Target: minor capsid protein from Enterobacteriaceae, possibly a single domain of it.

Target sequence: MALLSDVQKTIRTSLNNIMPIRKAMNIQAGKDLFILVSVNQTYSPTNFGTQRQTGTFDFQFLLVPEPSVQLPADTFGTIFEYFRTNTIKEFKDNNVTLLSYEFQDSEQVTDPTTGYQSLSFAINIVATQKP

Starting minibinder sequence: SEYFILRIKSKYKDRLKNYLLEYTEKNGFPVTFLLIRLSKGIYEFTIYFDKNLSEREKRRHRRIIERFWRRLN

This is the structural model for those sequences.
């Protein structure tokens, strides 16, 4: 299993398990809460003489509520606090050594014509895995 | 303490990030860090210690990292 696969699985699982958001948005059972829009990756397999493969991953995520559901103004804050308190352990549990993660480019918009809302954000992750 | 927090001007964010990545890799991953833009000109780093570190080791790593951070500010 490649490092990207383990990192992506961990991030998707963590995001989809944020229960306050799932409850607030009344998401159907089994439906993913967040849409992964894009992934970019760069590897650095020999930095500083190590045998470990180190990857930098940029994930772009989108949250689109059902049409009748309003996104609370603090939705991004809730996501950030979940990661601050929970995610480092989850990476270890999935065989990923997390070096850093960074939340970027959050944007919550309301379409002025339809009233529909969305939240987009990026997560930059630097991680490694024992070969 | 399981973590500590550093705040830094946005212009130094990449230098501190790169220092921490190099530091943790060279020293056997004693820390992991979370970054977020706190405001227009400020980034916040939350720096977590590996659970297996002794309190003495945590203090040593914190001192080294804070010394570099102070040089940037």
């Amino acid at each position: 299993m490649a490092l990207l696969s383990d990192v992506q699985k961990t991030i998707r699982t963590s995001l989809n398990n944020i229960m306050p958001i799932r409850k607030a948005m009344n998401i159907q059972a089994g439906k993913d809460l967040f849409i992964l829009v894009s992934v970019n990756q760069t590897y650095s397999p020999t930095n500083f003489g190590t045998q470990r493969q180190t990857g930098t991953f940029d994930f772009q995520f989108l949250l689109v509520p059902e049409p009748s559901v309003q996104l609370p103004a603090d939705t991004f804050g809730t996501i950030f606090e979940y990661f601050r308190t929970n995610t480092i352990k989850e990476f270890k549990d999935n065989n990923v050594t997390l070096l850093s993660y960074e939340f970027q480019d959050s944007e919550q918009v309301t379409d002025p014509t339809t009233g529909y809302q969305s939240l987009s954000f990026a997560i930059n992750i630097v991680a490694t895995q024992k070969p | 303490s399981e973590y500590f927090i550093l705040r830094i001007k946005s212009k130094y964010k990449d230098r501190l990030k790169n220092y921490l990545l190099e530091y943790t890799e060279k020293n056997g991953f004693p820390v992991t860090f979370l970054l977020i833009r706190l405001s227009k000109g400020i980034y916040e780093f939350t720096i977590y210690f590996d659970k297996n570190l002794s309190e003495r080791e945590k203090r040593r790593h914190r001192r080294i990292i804070e010394r570099f951070w102070r040089r940037l500010n």

All structures and binding effects described here came from computation, not from experiment.

## Variant 1: L34I

L34I was predicted to bind worse than the starting design, which remained the baseline. On the binder's second strand, L34 had rested against target F80, R84, Y101 and F103, whereas isoleucine reached only Y101. Binder T24 and F33 also lost their packing with target L99. Isoleucine branches closer to the backbone, which probably suited this largely aromatic patch less well.

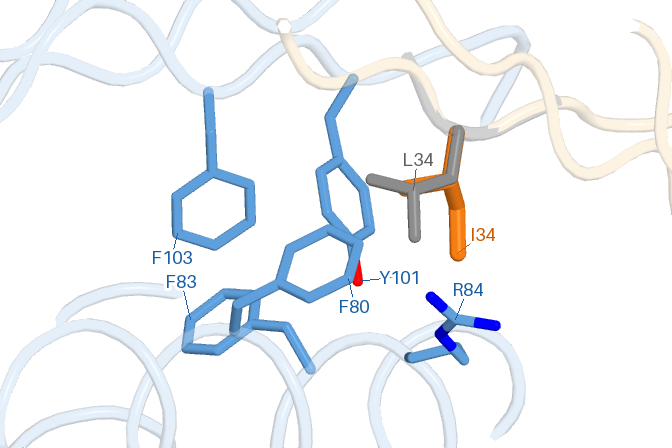
L34I near target F80, F83, R84, Y101 and F103, with the old side chain gray, the new one orange and target residues blue. Only one of the repeated predictions is pictured each time, with dashes for its possible hydrogen bonds; a bond that most other predictions lack is treated as absent in the text.

## Variant 2: E22K+L34K

E22K+L34K underperformed in silico. Binder E22, on the first helix, had made no stable target contact, and neither lysine could be placed reliably. A charge in place of the well-packed L34 was the likelier cause, although the mutations were not tested separately.

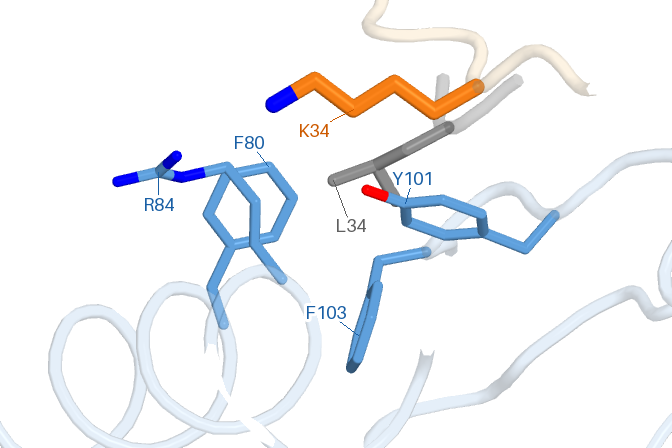
L34K with target F80, R84, Y101 and F103.

## Variant 3: T46Y

T46Y left predicted affinity about the same and was not kept. On the binder's third strand, threonine had only grazed target R84. Tyrosine lay against target F80 and R84, and binder Y3 gained a hydrogen bond to that arginine, but the extra contacts brought no evident benefit.

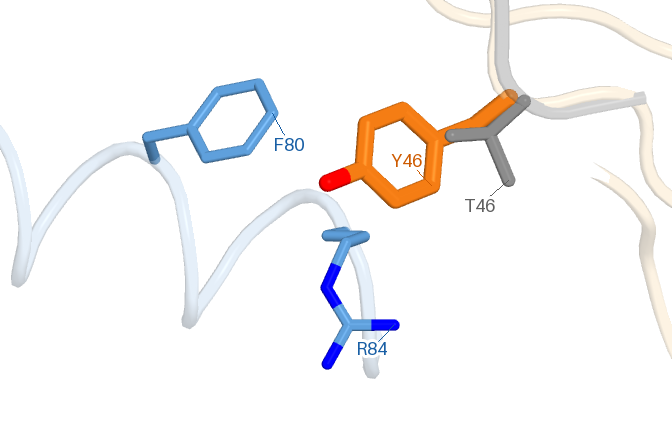
T46Y beside target F80 and R84.

## Variant 4: R7E+L35I

Predicted affinity increased with R7E+L35I, which became the baseline. Binder position 7, on the first strand, had no lasting target contact as either residue. On the second strand, I35 preserved leucine's backbone hydrogen bonds with target Y101 and F103 and its packing against E102. The contacts did not explain the gain, and neither mutation could be credited alone.

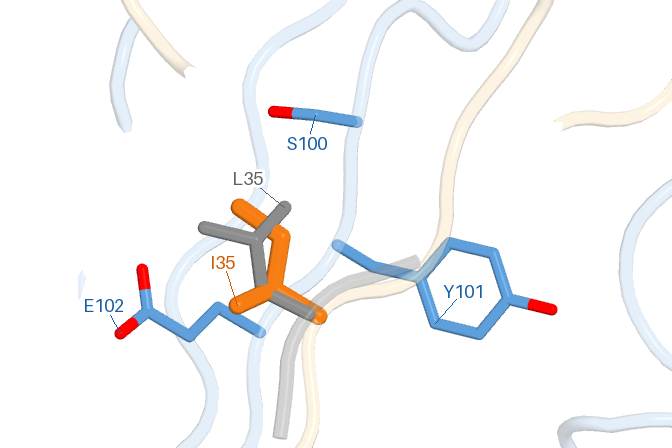
L35I alongside target S100, Y101 and E102.

## Variant 5: T24A

T24A was computed to be unfavorable. From the binder's first helix, threonine had leaned on target L99, which alanine hardly reached. The shorter side chain probably left this hydrophobic strand residue less well covered.

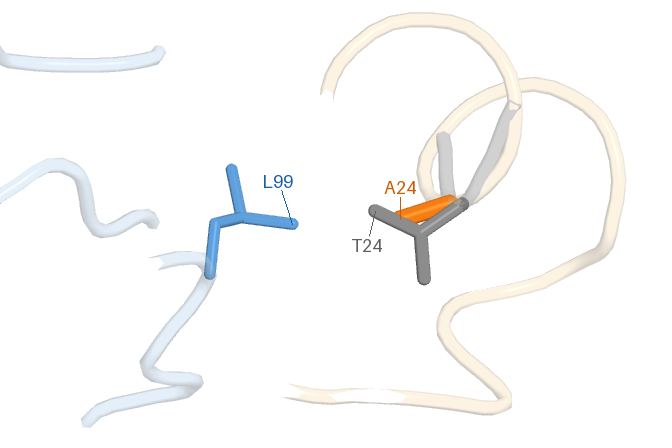
T24A and target L99.

## Variant 6: K26R

K26R made no appreciable difference to predicted binding and was not carried forward. Lysine, on the binder's first helix, had lain against target F48, while arginine kept the positive charge but only brushed the ring. That contact appeared to matter little.

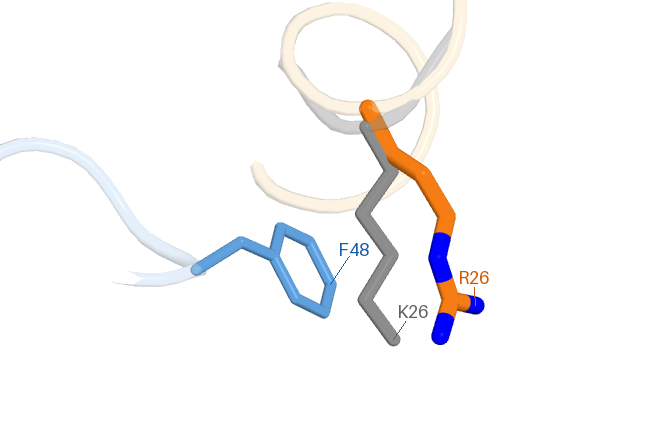
K26R near target F48.

## Variant 7: K51E

The K51E variant was expected to be a stronger binder and became the baseline. Lysine in this binder loop had no steady partner on the target, whereas glutamate formed a salt bridge with target K92. Reversing the charge plausibly turned repulsion between two lysines into attraction.

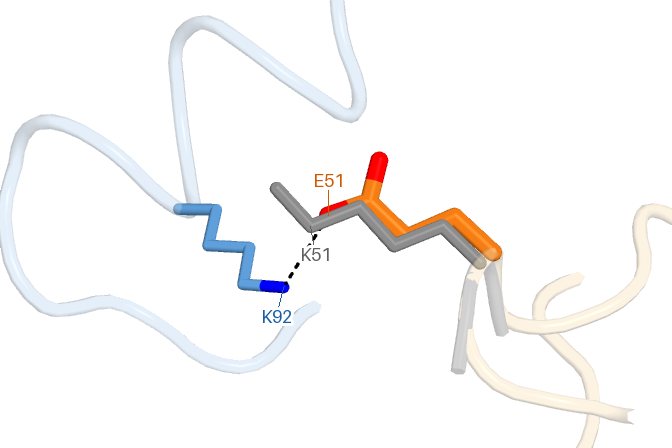
K51E with target K92.

## Variant 8: T32S

T32S decreased predicted affinity. On the binder's second strand, threonine had hydrogen-bonded to the backbone of target L98 while nestling against I88, L98 and L99. Serine retained only the hydrogen bond and the L99 contact, suggesting that threonine's methyl group supplied useful hydrophobic packing in this baseline.

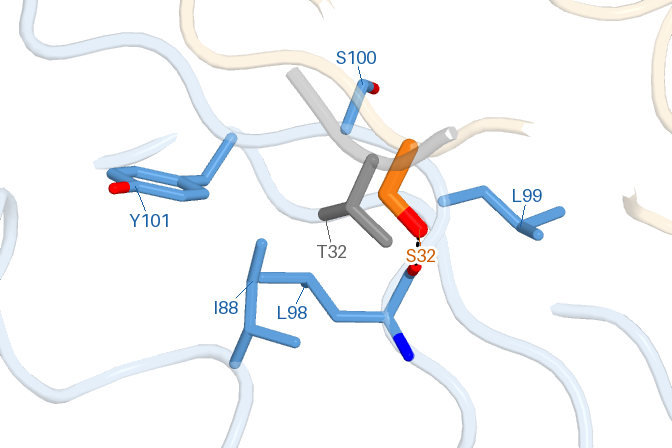
T32S among target I88, L98, L99, S100 and Y101.

## Variant 9: L21Y

L21Y was predicted to bind far worse. Leucine, on the binder's first helix, had sat against target L99 and V126. Tyrosine kept both contacts and added a hydrogen bond to target S100, so the contacts alone did not account for the drop. Its bulky, polar-tipped ring may have been a poor match for this aliphatic surface.

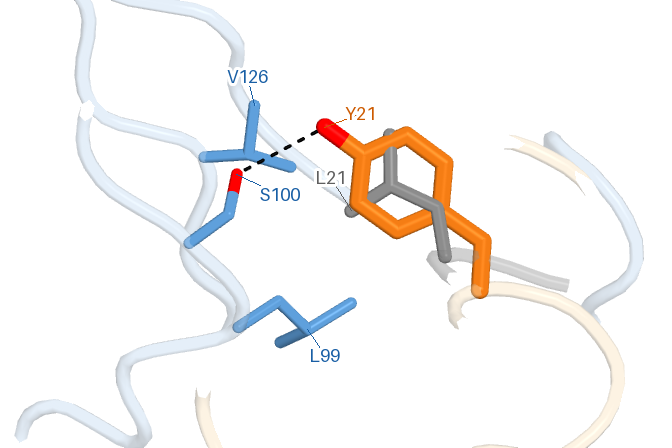
L21Y beside target L99, S100 and V126.

## Variant 10: L21D

With L21D, predicted affinity decreased sharply. Aspartate held no stable target contact, giving up L99 and V126. Binder K17 also lost its salt bridge to target E102 and hydrogen bond to N124, and binder F29 came away from target T128, although binder I36 gained contact with target F103. A short, charged residue facing a hydrophobic patch probably unsettled the helix's fit.

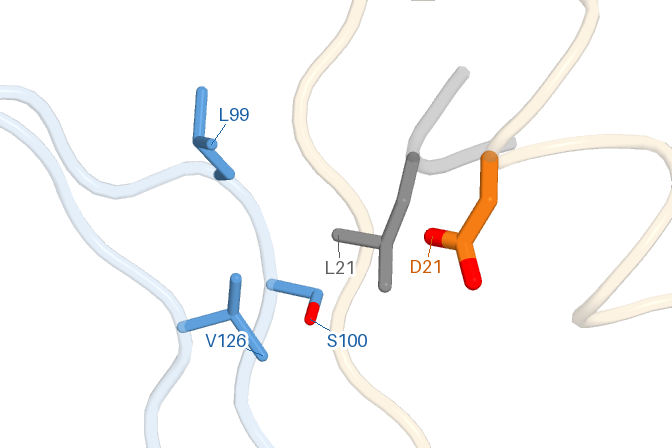
L21D with target L99, S100 and V126.

## Variant 11: Y43K

Y43K was computed to be roughly neutral, and the baseline stood. Tyrosine, on the binder's third strand, had scarcely met target E102, and lysine made no persistent contact. Elsewhere, binder E25 and I36 gained packing with target L99 and F103, respectively, and binder D50 formed a salt bridge with target K92, all without a net predicted benefit.

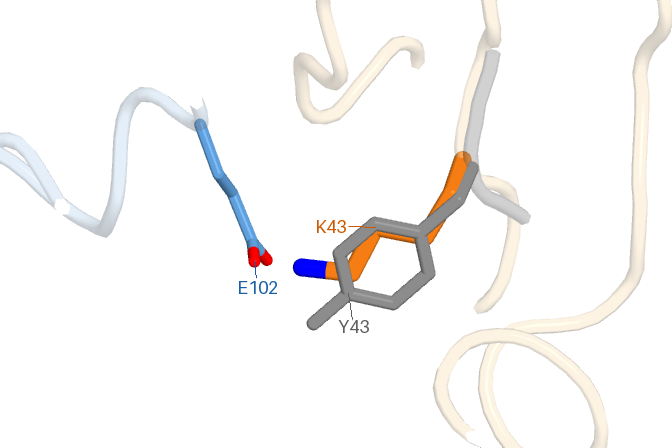
Y43K and target E102.

## Variant 12: L34I

L34I, now made on the baseline carrying R7E+L35I+K51E, underperformed in silico again. Leucine had contacted target R84, Y101 and F103, and isoleucine kept the first two. F103 was lost in both backgrounds, supporting the inference that leucine's reach mattered beyond hydrophobicity alone.

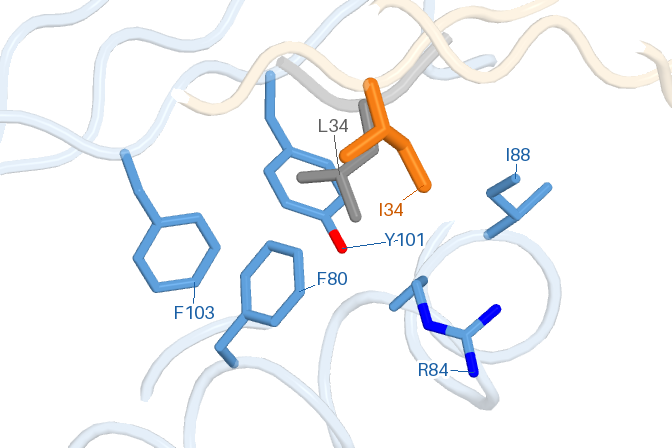
L34I among target F80, R84, I88, Y101 and F103.

## Variant 13: T24L

The T24L variant was expected to be a weaker binder. Leucine touched target L99 as threonine had, and binder E25 gained contact with target N47, so no lost interaction explained the result. Together with T24A, it suggested that this helix position suited threonine's intermediate size or its polarity.

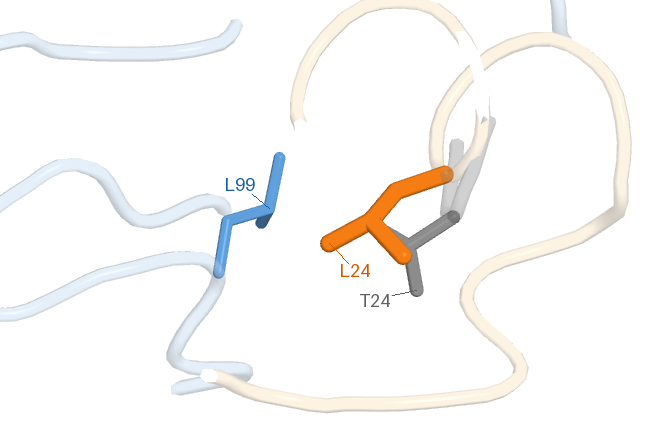
T24L next to target L99.

## Variant 14: T32W

T32W was computed to be unfavorable. Tryptophan maintained packing with target I88, L98 and L99 and extended it to Y101, but gave up the hydrogen bond to the L98 backbone. Binder Y48 also lost contact with target I88. The large ring may have crowded its neighbors, offsetting the added surface.

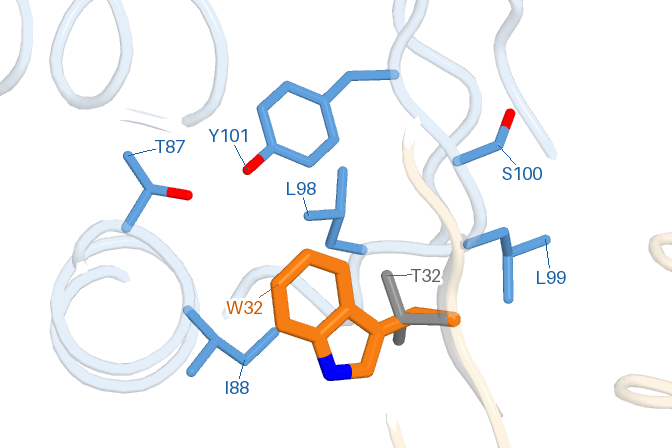
T32W with target T87, I88, L98, L99, S100 and Y101.

## Variant 15: T32S+E51Q

Predicted affinity decreased with T32S+E51Q. Binder S32 touched only target L99, losing the packing with I88 and L98 and the backbone hydrogen bond. In the binder loop, uncharged Q51 traded the salt bridge with target K92 for a glancing contact. Either mutation, or both, could have been responsible.

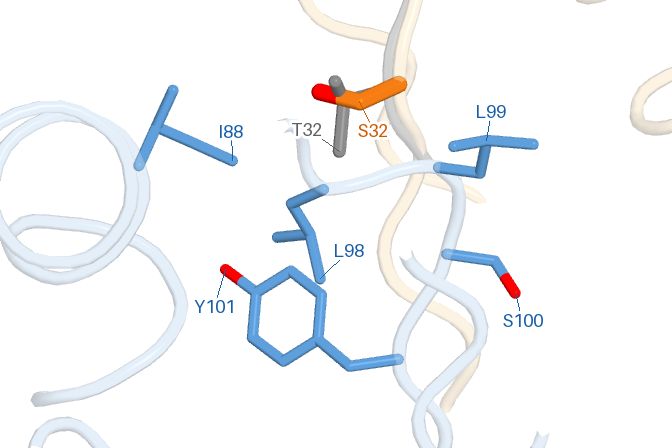
T32S near target I88, L98, L99, S100 and Y101.

## Variant 16: F33M

F33M outperformed the baseline in silico and was carried forward. On the binder's second strand, methionine preserved the backbone hydrogen bonds with target L99 and Y101 and the packing against S100, but not phenylalanine's packing against L99. No new contact explained the gain, though a flexible side chain may have fitted more easily than a rigid ring.

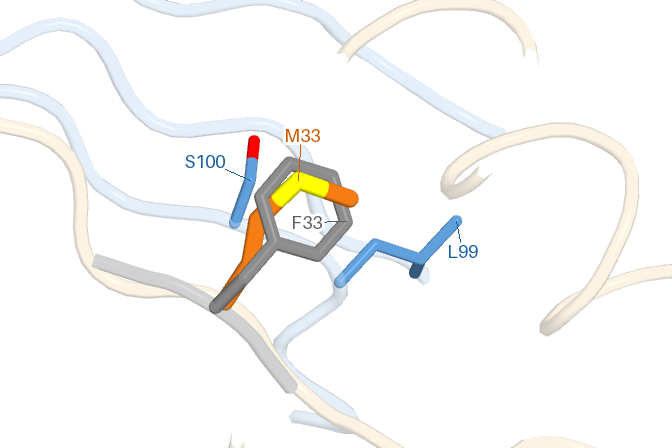
F33M alongside target L99 and S100.

## Variant 17: T32S

On the baseline containing M33, T32S left predicted affinity essentially unchanged and was not kept. Serine lost contact with target I88 and the hydrogen bond to the L98 backbone, but still lay against L98 and picked up L99. The earlier serine variants had lost that L98 packing, so the cost of removing the methyl group seemed to depend on the surrounding residues.

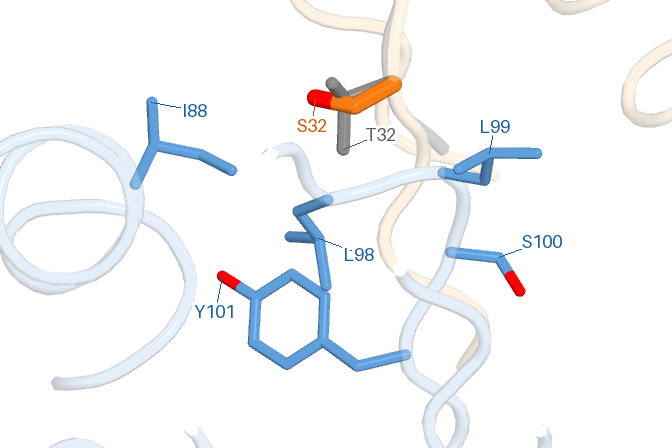
T32S beside target I88, L98, L99, S100 and Y101.

## Final design

The best design carried R7E+F33M+L35I+K51E and was predicted to bind far better than the start.

Final sequence: SEYFILEIKSKYKDRLKNYLLEYTEKNGFPVTMLIIRLSKGIYEFTIYFDENLSEREKRRHRRIIERFWRRLN

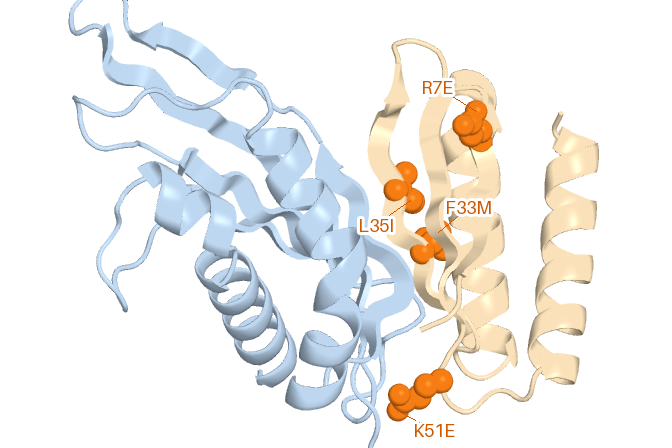
The final complex, with the target pale blue, the binder pale orange and side chains that differ from the start as orange spheres.

## What the predictions favored

The confidently modelled final interface centered on strand pairing, with the backbones of binder M33 and I35 hydrogen-bonded to target L99, Y101 and F103. Along that binder strand, the predictions favored methionine over phenylalanine at 33, and leucine at 34 to reach target F80, R84, Y101 and F103. Threonine at 32 combined compact packing with a hydrogen bond to target L98. Binder I35 was favored in combination with E7, but neither was tested alone.

On the binder's first helix, the preferred residues were a hydrophobic leucine at 21, against target L99 and V126, and a modestly sized threonine at 24. Binder K13 and K17 supplied positive charges for target E102, while binder F29, I36 and Y48 added packing, though none of these was varied. Glutamate was favored over lysine at binder position 51, near target K92, but that salt bridge was not among the final model's contacts.

The predictions argued most strongly against tyrosine or aspartate at binder position 21. They also disfavored isoleucine and probably lysine at 34, alanine or leucine at 24, and tryptophan at 32, where serine was at best neutral. At these positions, a matching side-chain size and shape appeared to count for more than additional contacts.